Client: The surface this antibody Fv covers is a helical face and the N-terminal tail of a recombinase from Actinomycetes.

The target is: MININPKMLPRLDEIEVDLLARRARAEAEGWLGEIEGIDLTLIFLRQKRDQTRRLARVAPIHLGMPGMPTPGEA

The starting binder is: VH: EVQLVESGGGLVQPGGSLRLSCVASGLTVGSYAMSWVRQAPGKGLEWVSAISGPGGITYYSDSVKGRFTISRDSSMNTLYLQMDSLRVEDTAVYFCARMVDYELGPGETVLLYIVYWGQGTLVTVSS VL: QSVVTQPPSVSAAPGQKVTISCSGGSFELELMDVSWYQQLPGTAPKLLIYDDDKRASGIPDRFSGSKSGTSATLDITGLQTGDEADYYCGTFDLLKRAWVFGGGTKLTVL

A model of the two together, with the target as the first chain:
């Protein structure tokens, strides 16, 4: 089961950058087993991020939830 | 009630082979991820192998790759572990376990947790 | 060596609270969910907690799980002598495509 926490969204982006750098290294070295593990991890991360984004759009608003605009601000 | 009953353990010499069986009741082996977990005397749990429910994707720890084979027989509702080229360090109680898995896509599965455990069967590898 | 680390032992008196940690990295603890298992002496393990913080069927609410970053925690309150056991965290290592247990924590109730 994918555990969903909207505060993880920026962290998921950071992890993806790290994974892509690892993948580039593994490609250059010919580490096929590591490429397979990285690719599974990217699929999982992207699905987790998509589900987190969907739930963030329906989460309760204004109760300290970062990233959601409050009506009437600015 | 789910029950997992392991058998096939015993004393075997290094380099020998052994096949463990796990007969399930209260669940269908072919429908769920299943796993073998071992515990050497006085030591912690060590995951050995798993087979996913959908697609039957197999997983092995580095310590057993190339020597052990996980398989299942849905008609007998039985999980197997074929252990070849056995070593003294393979001595342990071997538990059968039912896991929950999650399918990300065709051929892409992750293992989430172990929900049911058998009581284990002892394998002793000694000269 | 397990890439998932637990303290080797913890102890507390009956009625008290104990906290057991499980530490690792991004690709087994931060991204993946953690589960916790209890192994009473001479018995098979059983599931306590799954999906980081959900109790398995029949597990009393004095057992609770949580996770922050790459560290997961099992809390046991109202300790009883029957809680003496080995406790393991487990998770899936995404990069290695392999299950992993922590090294285990022996709980002594004094």
């Amino acid at each position: 089961m994918i555990n969903i926490n909207p505060k993880m969204l920026p962290r998921l982006d950071e992890i993806e950058v790290d994974l892509l750098a690892r993948r580039a290294r593994a490609e250059a070295e010919g580490w096929l087993g590591e490429i397979e593990g990285i690719d599974l991890t990217l699929i999982f991360l992207r699905q987790k991020r998509d589900q987190t984004r969907r739930l963030a759009r329906v989460a309760p608003i204004h109760l300290g939830m970062p990233g959601m605009p409050t009506p009437g601000e600015a | 009630e789910v029950q997992l009953v392991e058998s096939g353990g015993g004393l075997v010499q290094p380099g020998g082979s052994l096949r463990l069986s796990c007969v399930a009741s209260g669940l269908t082996v072919g429908s769920y991820a299943m796993s073998w977990v071992r515990q050497a005397p006085g030591k912690g749990l060590e995951w050995v192998s798993a087979i996913s429910g959908p697609g039957g994707i197999t997983y092995y720890s580095d310590s057993v790759k190339g020597r052990f084979t996980i398989s299942r027989d849905s008609s007998m509702n039985t999980l197997y572990l074929q252990m070849d080229s056995l070593r003294v360090e393979d001595t342990a109680v071997y538990f059968c376990a039912r896991m929950v898995d999650y399918e990300l896509g065709p051929g892409e599965t992750v293992l989430l947790y172990i929900v049911y455990w058998g009581q284990g069967t002892l394998v002793t590898v000694s000269s | 060596q397990s890439v998932v680390t637990q303290p080797p032992s913890v102890s507390a008196a009956p009625g008290q609270k104990v906290t057991i940690s499980c530490s690792g990295g991004s690709f087994e603890l931060e991204l993946m969910d953690v589960s916790w298992y209890q192994q009473l002496p001479g018995t098979a393990p059983k599931l306590l907690i799954y999906d980081d913080d959900k109790r398995a069927s029949g597990i009393p609410d004095r057992f609770s799980g949580s996770k922050s970053g790459t560290s997961a925690t099992l809390d046991i309150t109202g300790l009883q002598t029957g809680d003496e056991a080995d406790y393991y965290c487990g998770t899936f290592d995404l990069l290695k495509r392999a299950w992993v247990f922590g090294g285990g924590t022996k709980l002594t109730v004094l």

Consultant: Structures and binding effects here are computed, not measured, and may be mistaken. Numbering runs sequentially along each chain. Binder residues carry VH or VL; the rest are the target's. Each candidate faces the incumbent, the best design so far.

Client: VL Leu94 packs against Thr41 and Phe44. Is binding better after VL Leu94Pro, or not?

Consultant: Not. It's predicted to be worse. Proline keeps Thr41 but loses Phe44, probably lacking leucine's reach.

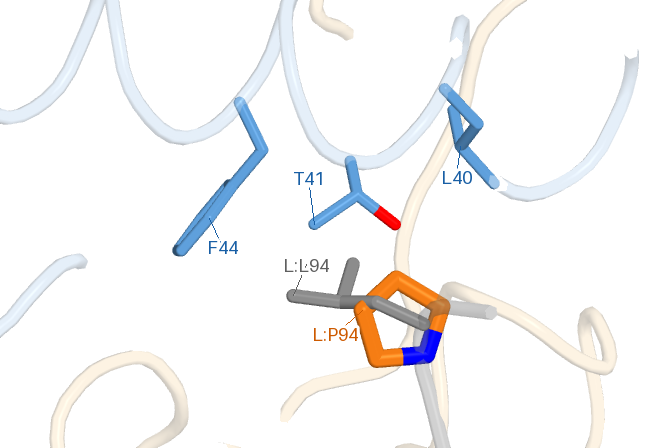
VL Leu94Pro near Leu40, Thr41 and Phe44, with the old side chain gray, the new orange and the target blue. Throughout, dashed lines are the polar contacts of just the one model drawn; the description keeps to bonds found in a majority of the models.

Client: VH Glu108 lies against Leu40 and Ile43. Could you assess whether VH Glu108Leu makes a better or worse binder?

Consultant: A better binder, as modelled, and the new incumbent. The pose shifts, leucine touches Leu40, and VL Arg97 gains a hydrogen bond to Gly33's backbone. This greasy patch probably prefers hydrocarbon to charge.

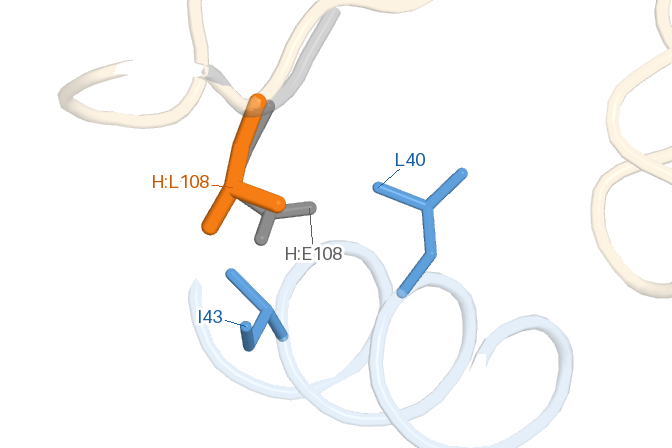
VH Glu108Leu near Leu40 and Ile43.

Client: VL Leu94 now touches Leu40, Thr41 and Phe44. Is VL Leu94Pro a downgrade from this incumbent?

Consultant: Yes, a predicted downgrade. Proline retains only Thr41, apparently giving up useful hydrophobic cover.

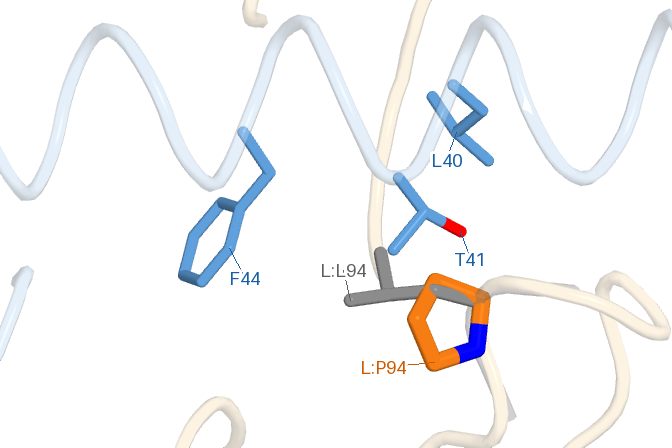
VL Leu94Pro beside Leu40, Thr41 and Phe44.

Client: VL Glu30 touches Ile15 and forms a salt bridge with Arg11. I'm curious whether VL Glu30Ile holds the target more firmly.

Consultant: No, less firmly, by prediction. Isoleucine meets Met8 instead, which seems poor compensation for the salt bridge.

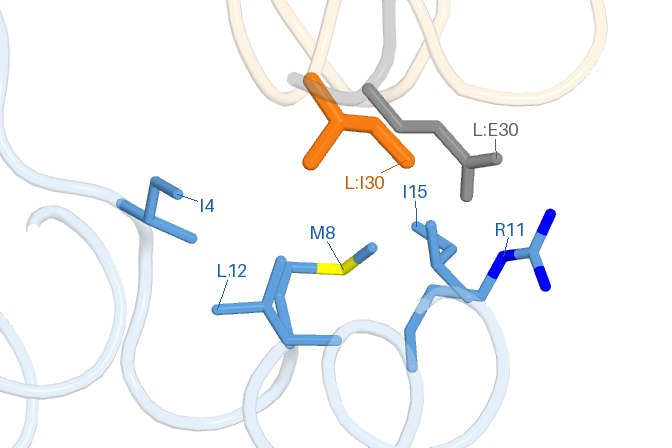
VL Glu30Ile near Met8, Arg11 and Ile15.

Client: VH Ser52 makes no steady target contact. Is binding better after VH Ser52Ala?

Consultant: Not better; it's computed as about unchanged. Alanine also stays clear of the target, so the incumbent stands.

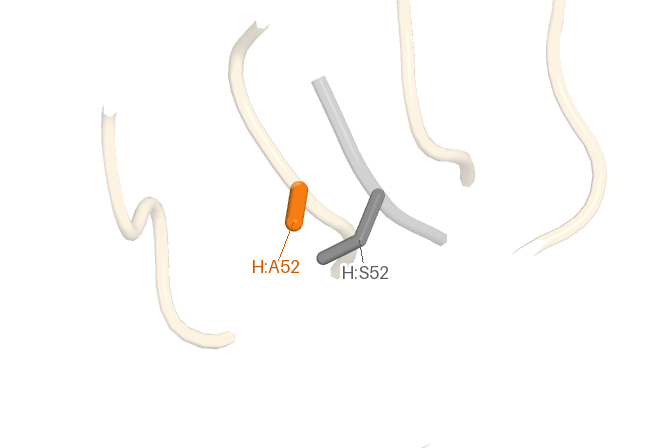
VH Ser52Ala, with no target residue close enough to draw.

Client: VH Tyr102 only grazes Gln47. Does VH Tyr102Glu make a better or worse binder?

Consultant: A worse one, the predictions say. Glutamate finds no steady partner. The ring may support its loop, though the contacts explain little.

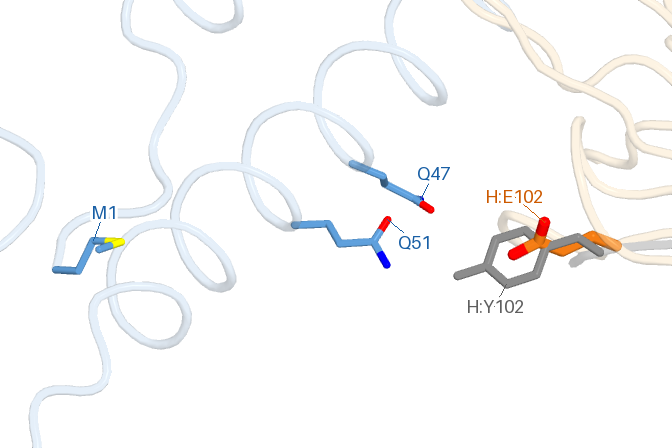
VH Tyr102Glu near Met1, Gln47 and Gln51.

Client: VL Ser26 brushes Arg22, and VL Leu94 covers Leu40, Thr41 and Phe44. Should VL Ser26Thr with VL Leu94Pro be considered a downgrade?

Consultant: No, a predicted upgrade, and both substitutions carry forward. In a shifted pose, threonine packs against Ile15 and proline against Thr41, while VH Tyr102 reaches Ile2 and hydrogen-bonds to Gln51. Proline alone fares worse, so the gain presumably needs threonine, either by itself or in combination.

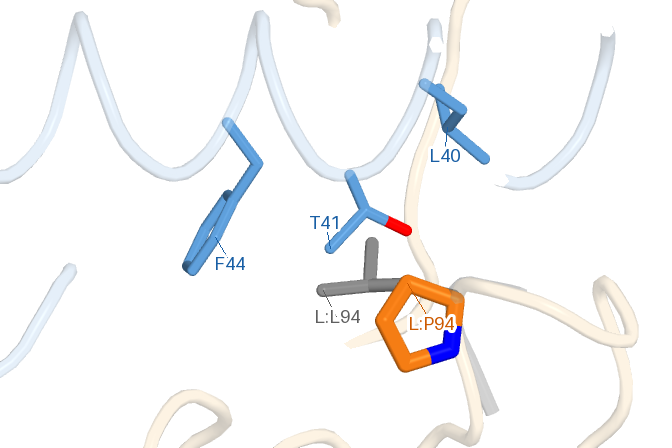
VL Leu94Pro, one of the paired substitutions, near Leu40, Thr41 and Phe44.

Client: VL Glu30 still pairs with Arg11. Does VL Glu30Asp leave the target more firmly bound?

Consultant: No, far less firmly in the model. Aspartate keeps the salt bridge and adds Met8, but VL Thr26 loses Ile15. The shorter side chain may pull the loop out of place, suggesting that length matters alongside charge.

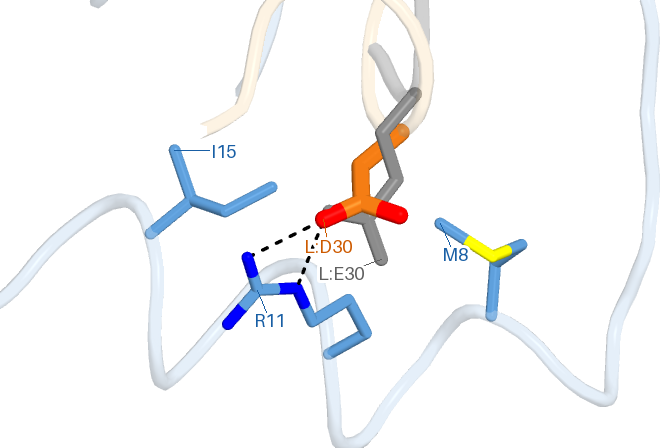
VL Glu30Asp near Met8, Arg11 and Ile15.

Client: VH Val110 rests on Leu40 and Phe44. Is binding better after VH Val110Phe?

Consultant: No, it's predicted to be much worse. Phenylalanine touches the same residues, but VH Leu104 loses Phe44 and its backbone hydrogen bond to Gln47. The ring probably crowds that neighbour.

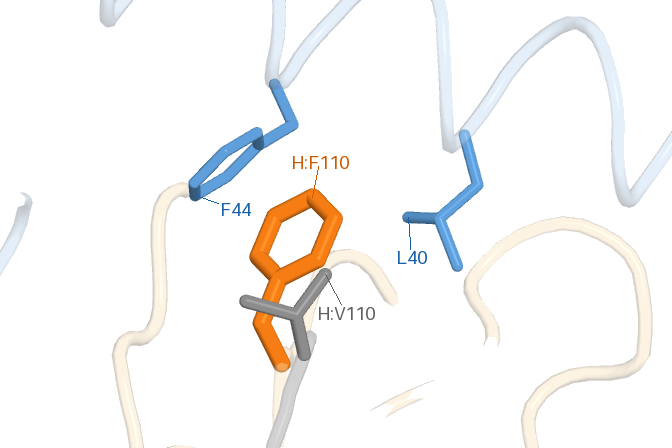
VH Val110Phe against Leu40 and Phe44.

Client: Take VH Val110Phe, at that Leu40 and Phe44 contact, with VL Glu30Trp, replacing Arg11's partner. A better or worse binder?

Consultant: A far worse one, as computed, with no reliable pose to inspect. Phenylalanine is already harmful alone, so tryptophan's share is unclear.

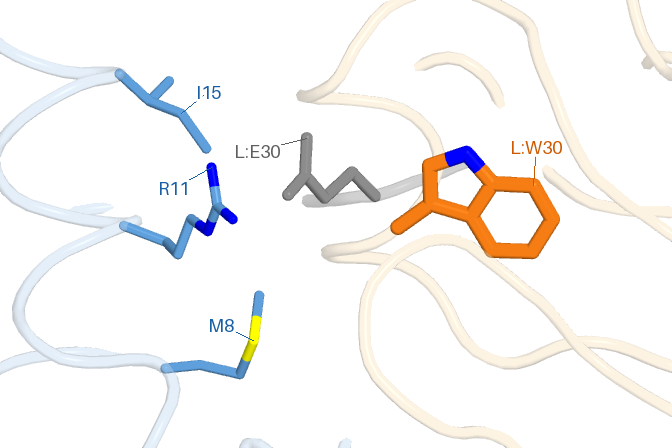
VL Glu30Trp, one of the paired substitutions, near Met8, Arg11 and Ile15.

Client: VH Thr109 hardly touches Leu40. Would VH Thr109Pro count as a downgrade?

Consultant: Yes, a modelled downgrade. Proline's contact is equally faint, so the interface doesn't explain it. Its rigid backbone may suit CDR-H3 poorly.

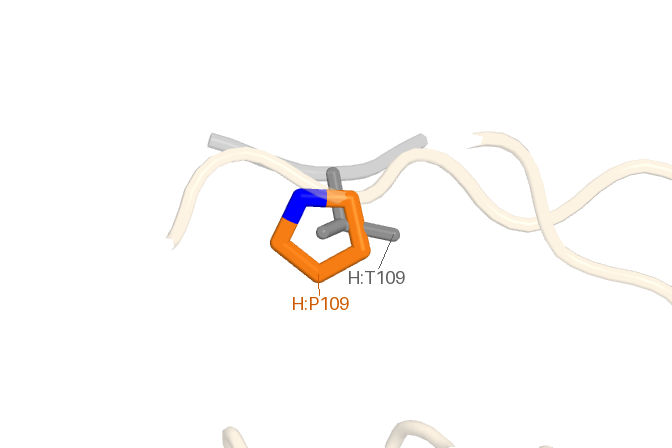
VH Thr109Pro, with no target residue close enough to draw.

Client: VH Thr58 has no lasting contact with the target. I'd appreciate your insight on whether VH Thr58Ile gives a firmer hold.

Consultant: Yes, a firmer one is predicted, making this the incumbent. Isoleucine has no lasting contact either, so the cause is unclear and may be indirect.

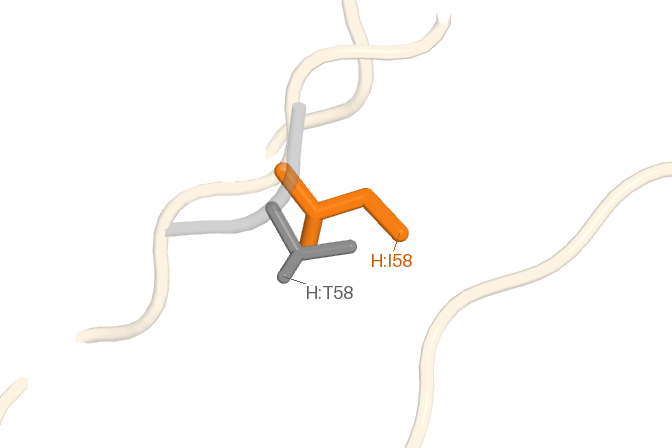
VH Thr58Ile, with no target residue in drawing range.

Client: VH Leu104 packs against Leu40, Ile43, Phe44 and Gln47, its backbone hydrogen-bonding to Gln47; VL Glu30 pairs with Arg11. Is binding better after VH Leu104Tyr plus VL Glu30Tyr?

Consultant: No, it's computed to be far worse. VH Tyr104 keeps the hydrophobic partners but loses Gln47. VL Tyr30 leaves Arg11 for a broad patch including Met8, Leu12 and Lys48, hydrogen-bonding to Thr52 and Asn5's backbone. VH Tyr102 loses its contacts too. The new packing apparently cannot replace those anchors, though neither substitution can be blamed alone.

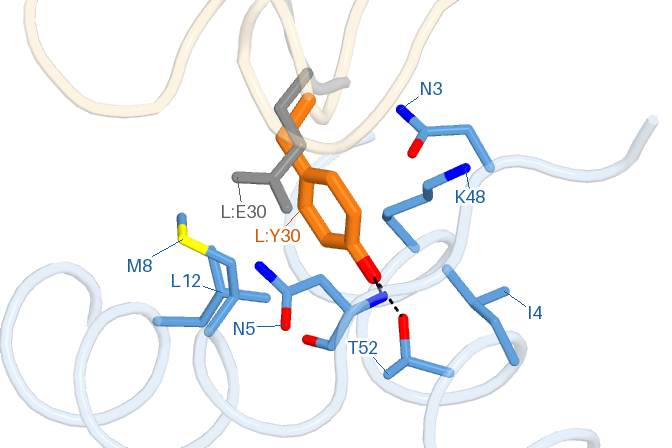
VL Glu30Tyr near Asn5, Met8, Leu12, Lys48 and Thr52, with the old binder laid onto the new pose.

Client: VL Asp51 touches Ile2, and its backbone hydrogen-bonds to Asn3. Does VL Asp51Met yield a better or worse binder?

Consultant: Neither; predicted binding stays comparable, and the incumbent remains. Methionine packs against Met1 and Asn3 and keeps the hydrogen bond, which plausibly needs no particular side chain.

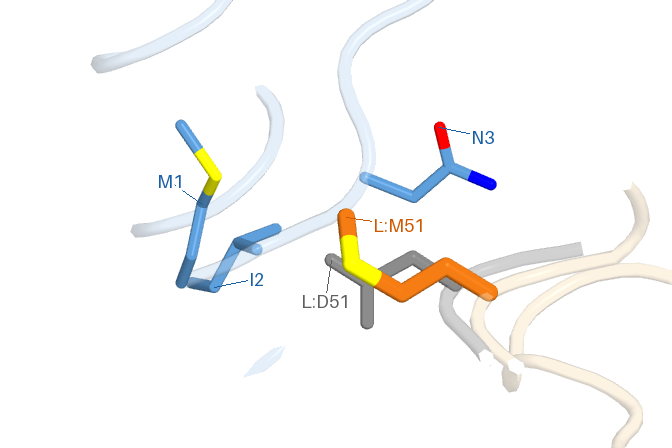
VL Asp51Met near Met1, Ile2 and Asn3.

Client: VL Asp33 forms a salt bridge with Lys48 and hydrogen-bonds to Asn3's backbone; VL Asp52 also touches Asn3. Is VL Asp33Met with VL Asp52Pro a downgrade?

Consultant: Yes, a large predicted downgrade, and the placement becomes uncertain. Removing the charge facing Lys48 or constraining CDR-L2 could each be responsible.

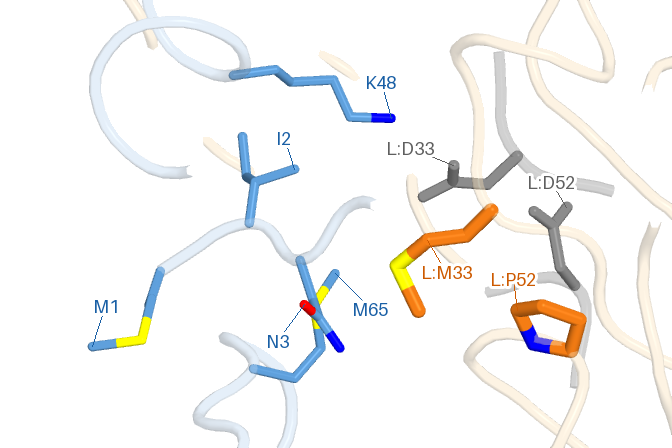
VL Asp33Met and VL Asp52Pro near Met1, Ile2, Asn3 and Lys48.

Client: VH Glu103 skims Gln47, while VH Leu104 spans Leu40, Ile43, Phe44 and Gln47. Do VH Glu103Ser and VH Leu104Gln together grip more firmly?

Consultant: No, much less firmly, as modelled. Serine makes no steady contact, and glutamine keeps only Ile43. A polar amide likely suits this hydrophobic patch badly, though serine may contribute.

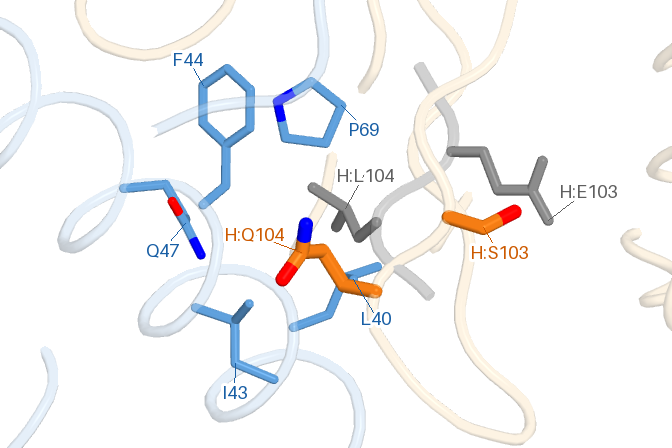
VH Leu104Gln and VH Glu103Ser near Leu40, Ile43, Phe44 and Gln47.

Client: VH Leu108 sits on Leu40, and VL Met32 on Phe44. Is binding better after VH Leu108Ile with VL Met32Leu?

Consultant: No, the prediction is far worse, without a dependable pose. Both remain hydrophobic, so shape may matter at either site or both.

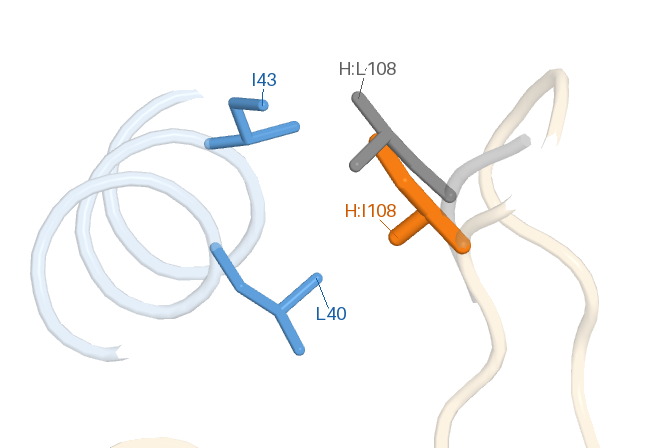
VH Leu108Ile, one of the paired substitutions, near Leu40 and Ile43.

Client: VL Leu31 packs against Phe44 and Leu45, its backbone hydrogen-bonding to Lys48; VL Asp52 touches Asn3. Do VL Leu31His and VL Asp52Ala make a better or worse binder?

Consultant: A much worse one, by prediction, and no convincing pose emerges. Polar histidine may fit those hydrophobic neighbours poorly, but alanine's effect cannot be separated.

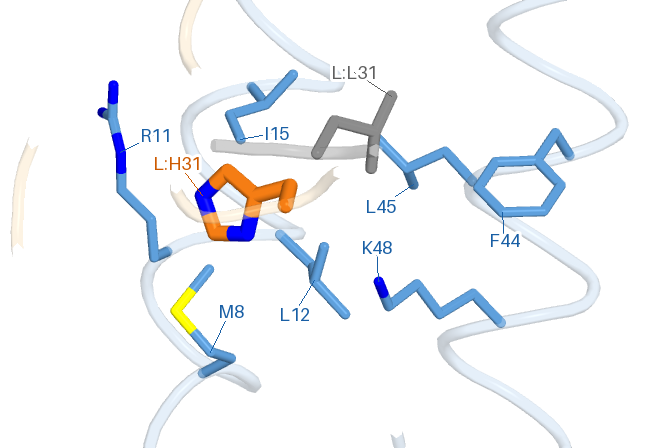
VL Leu31His near Phe44, Leu45 and Lys48, with the variant laid onto the earlier design's pose.

Client: Which design comes out best overall?

Consultant: The one carrying VH Thr58Ile, VH Glu108Leu, VL Ser26Thr and VL Leu94Pro. It is predicted to bind far better than the start, with a confidently modelled interface.

Its sequence is: VH: EVQLVESGGGLVQPGGSLRLSCVASGLTVGSYAMSWVRQAPGKGLEWVSAISGPGGIIYYSDSVKGRFTISRDSSMNTLYLQMDSLRVEDTAVYFCARMVDYELGPGLTVLLYIVYWGQGTLVTVSS VL: QSVVTQPPSVSAAPGQKVTISCSGGTFELELMDVSWYQQLPGTAPKLLIYDDDKRASGIPDRFSGSKSGTSATLDITGLQTGDEADYYCGTFDPLKRAWVFGGGTKLTVL

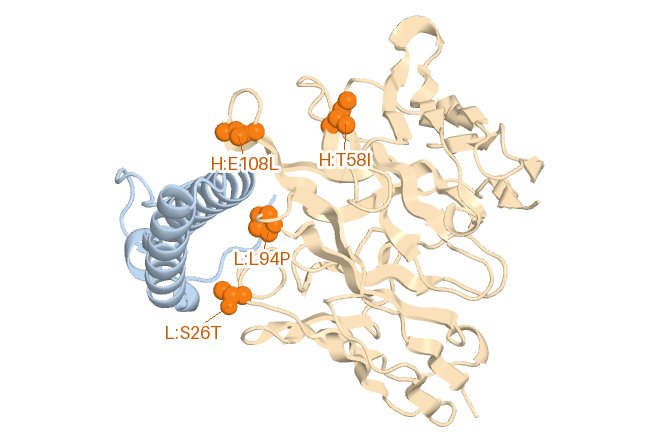
The final complex, target pale blue and binder pale orange, with side chains differing from the start as orange spheres.

Client: So what does this target want from a binder?

Consultant: The predictions favor moderately sized hydrophobic side chains over Leu40, Ile43, Phe44 and Leu45, supplied by VH Leu104, VH Leu108, VH Val110, VL Leu31 and VL Met32. Alongside, VL Thr26 and VL Phe27 cover Ile15, and VH Tyr102 links Ile2, Phe44 and Gln51.

Around that core, they favor keeping complementary charges: VL Glu30, at its full length, for Arg11, VL Asp33 for Lys48, and VL Arg97 for Glu36, though that pairing goes untested. They also favor the backbone hydrogen bonds to Gln47 and Lys48, and, for unclear reasons, isoleucine at VH 58.

They argue against an aromatic ring at VH 110, glutamate at VH 102 or VH 108, proline at VH 109, and proline at VL 94 without VL Thr26. Less certainly, since the evidence comes from paired substitutions, they discourage polar side chains in the hydrophobic core.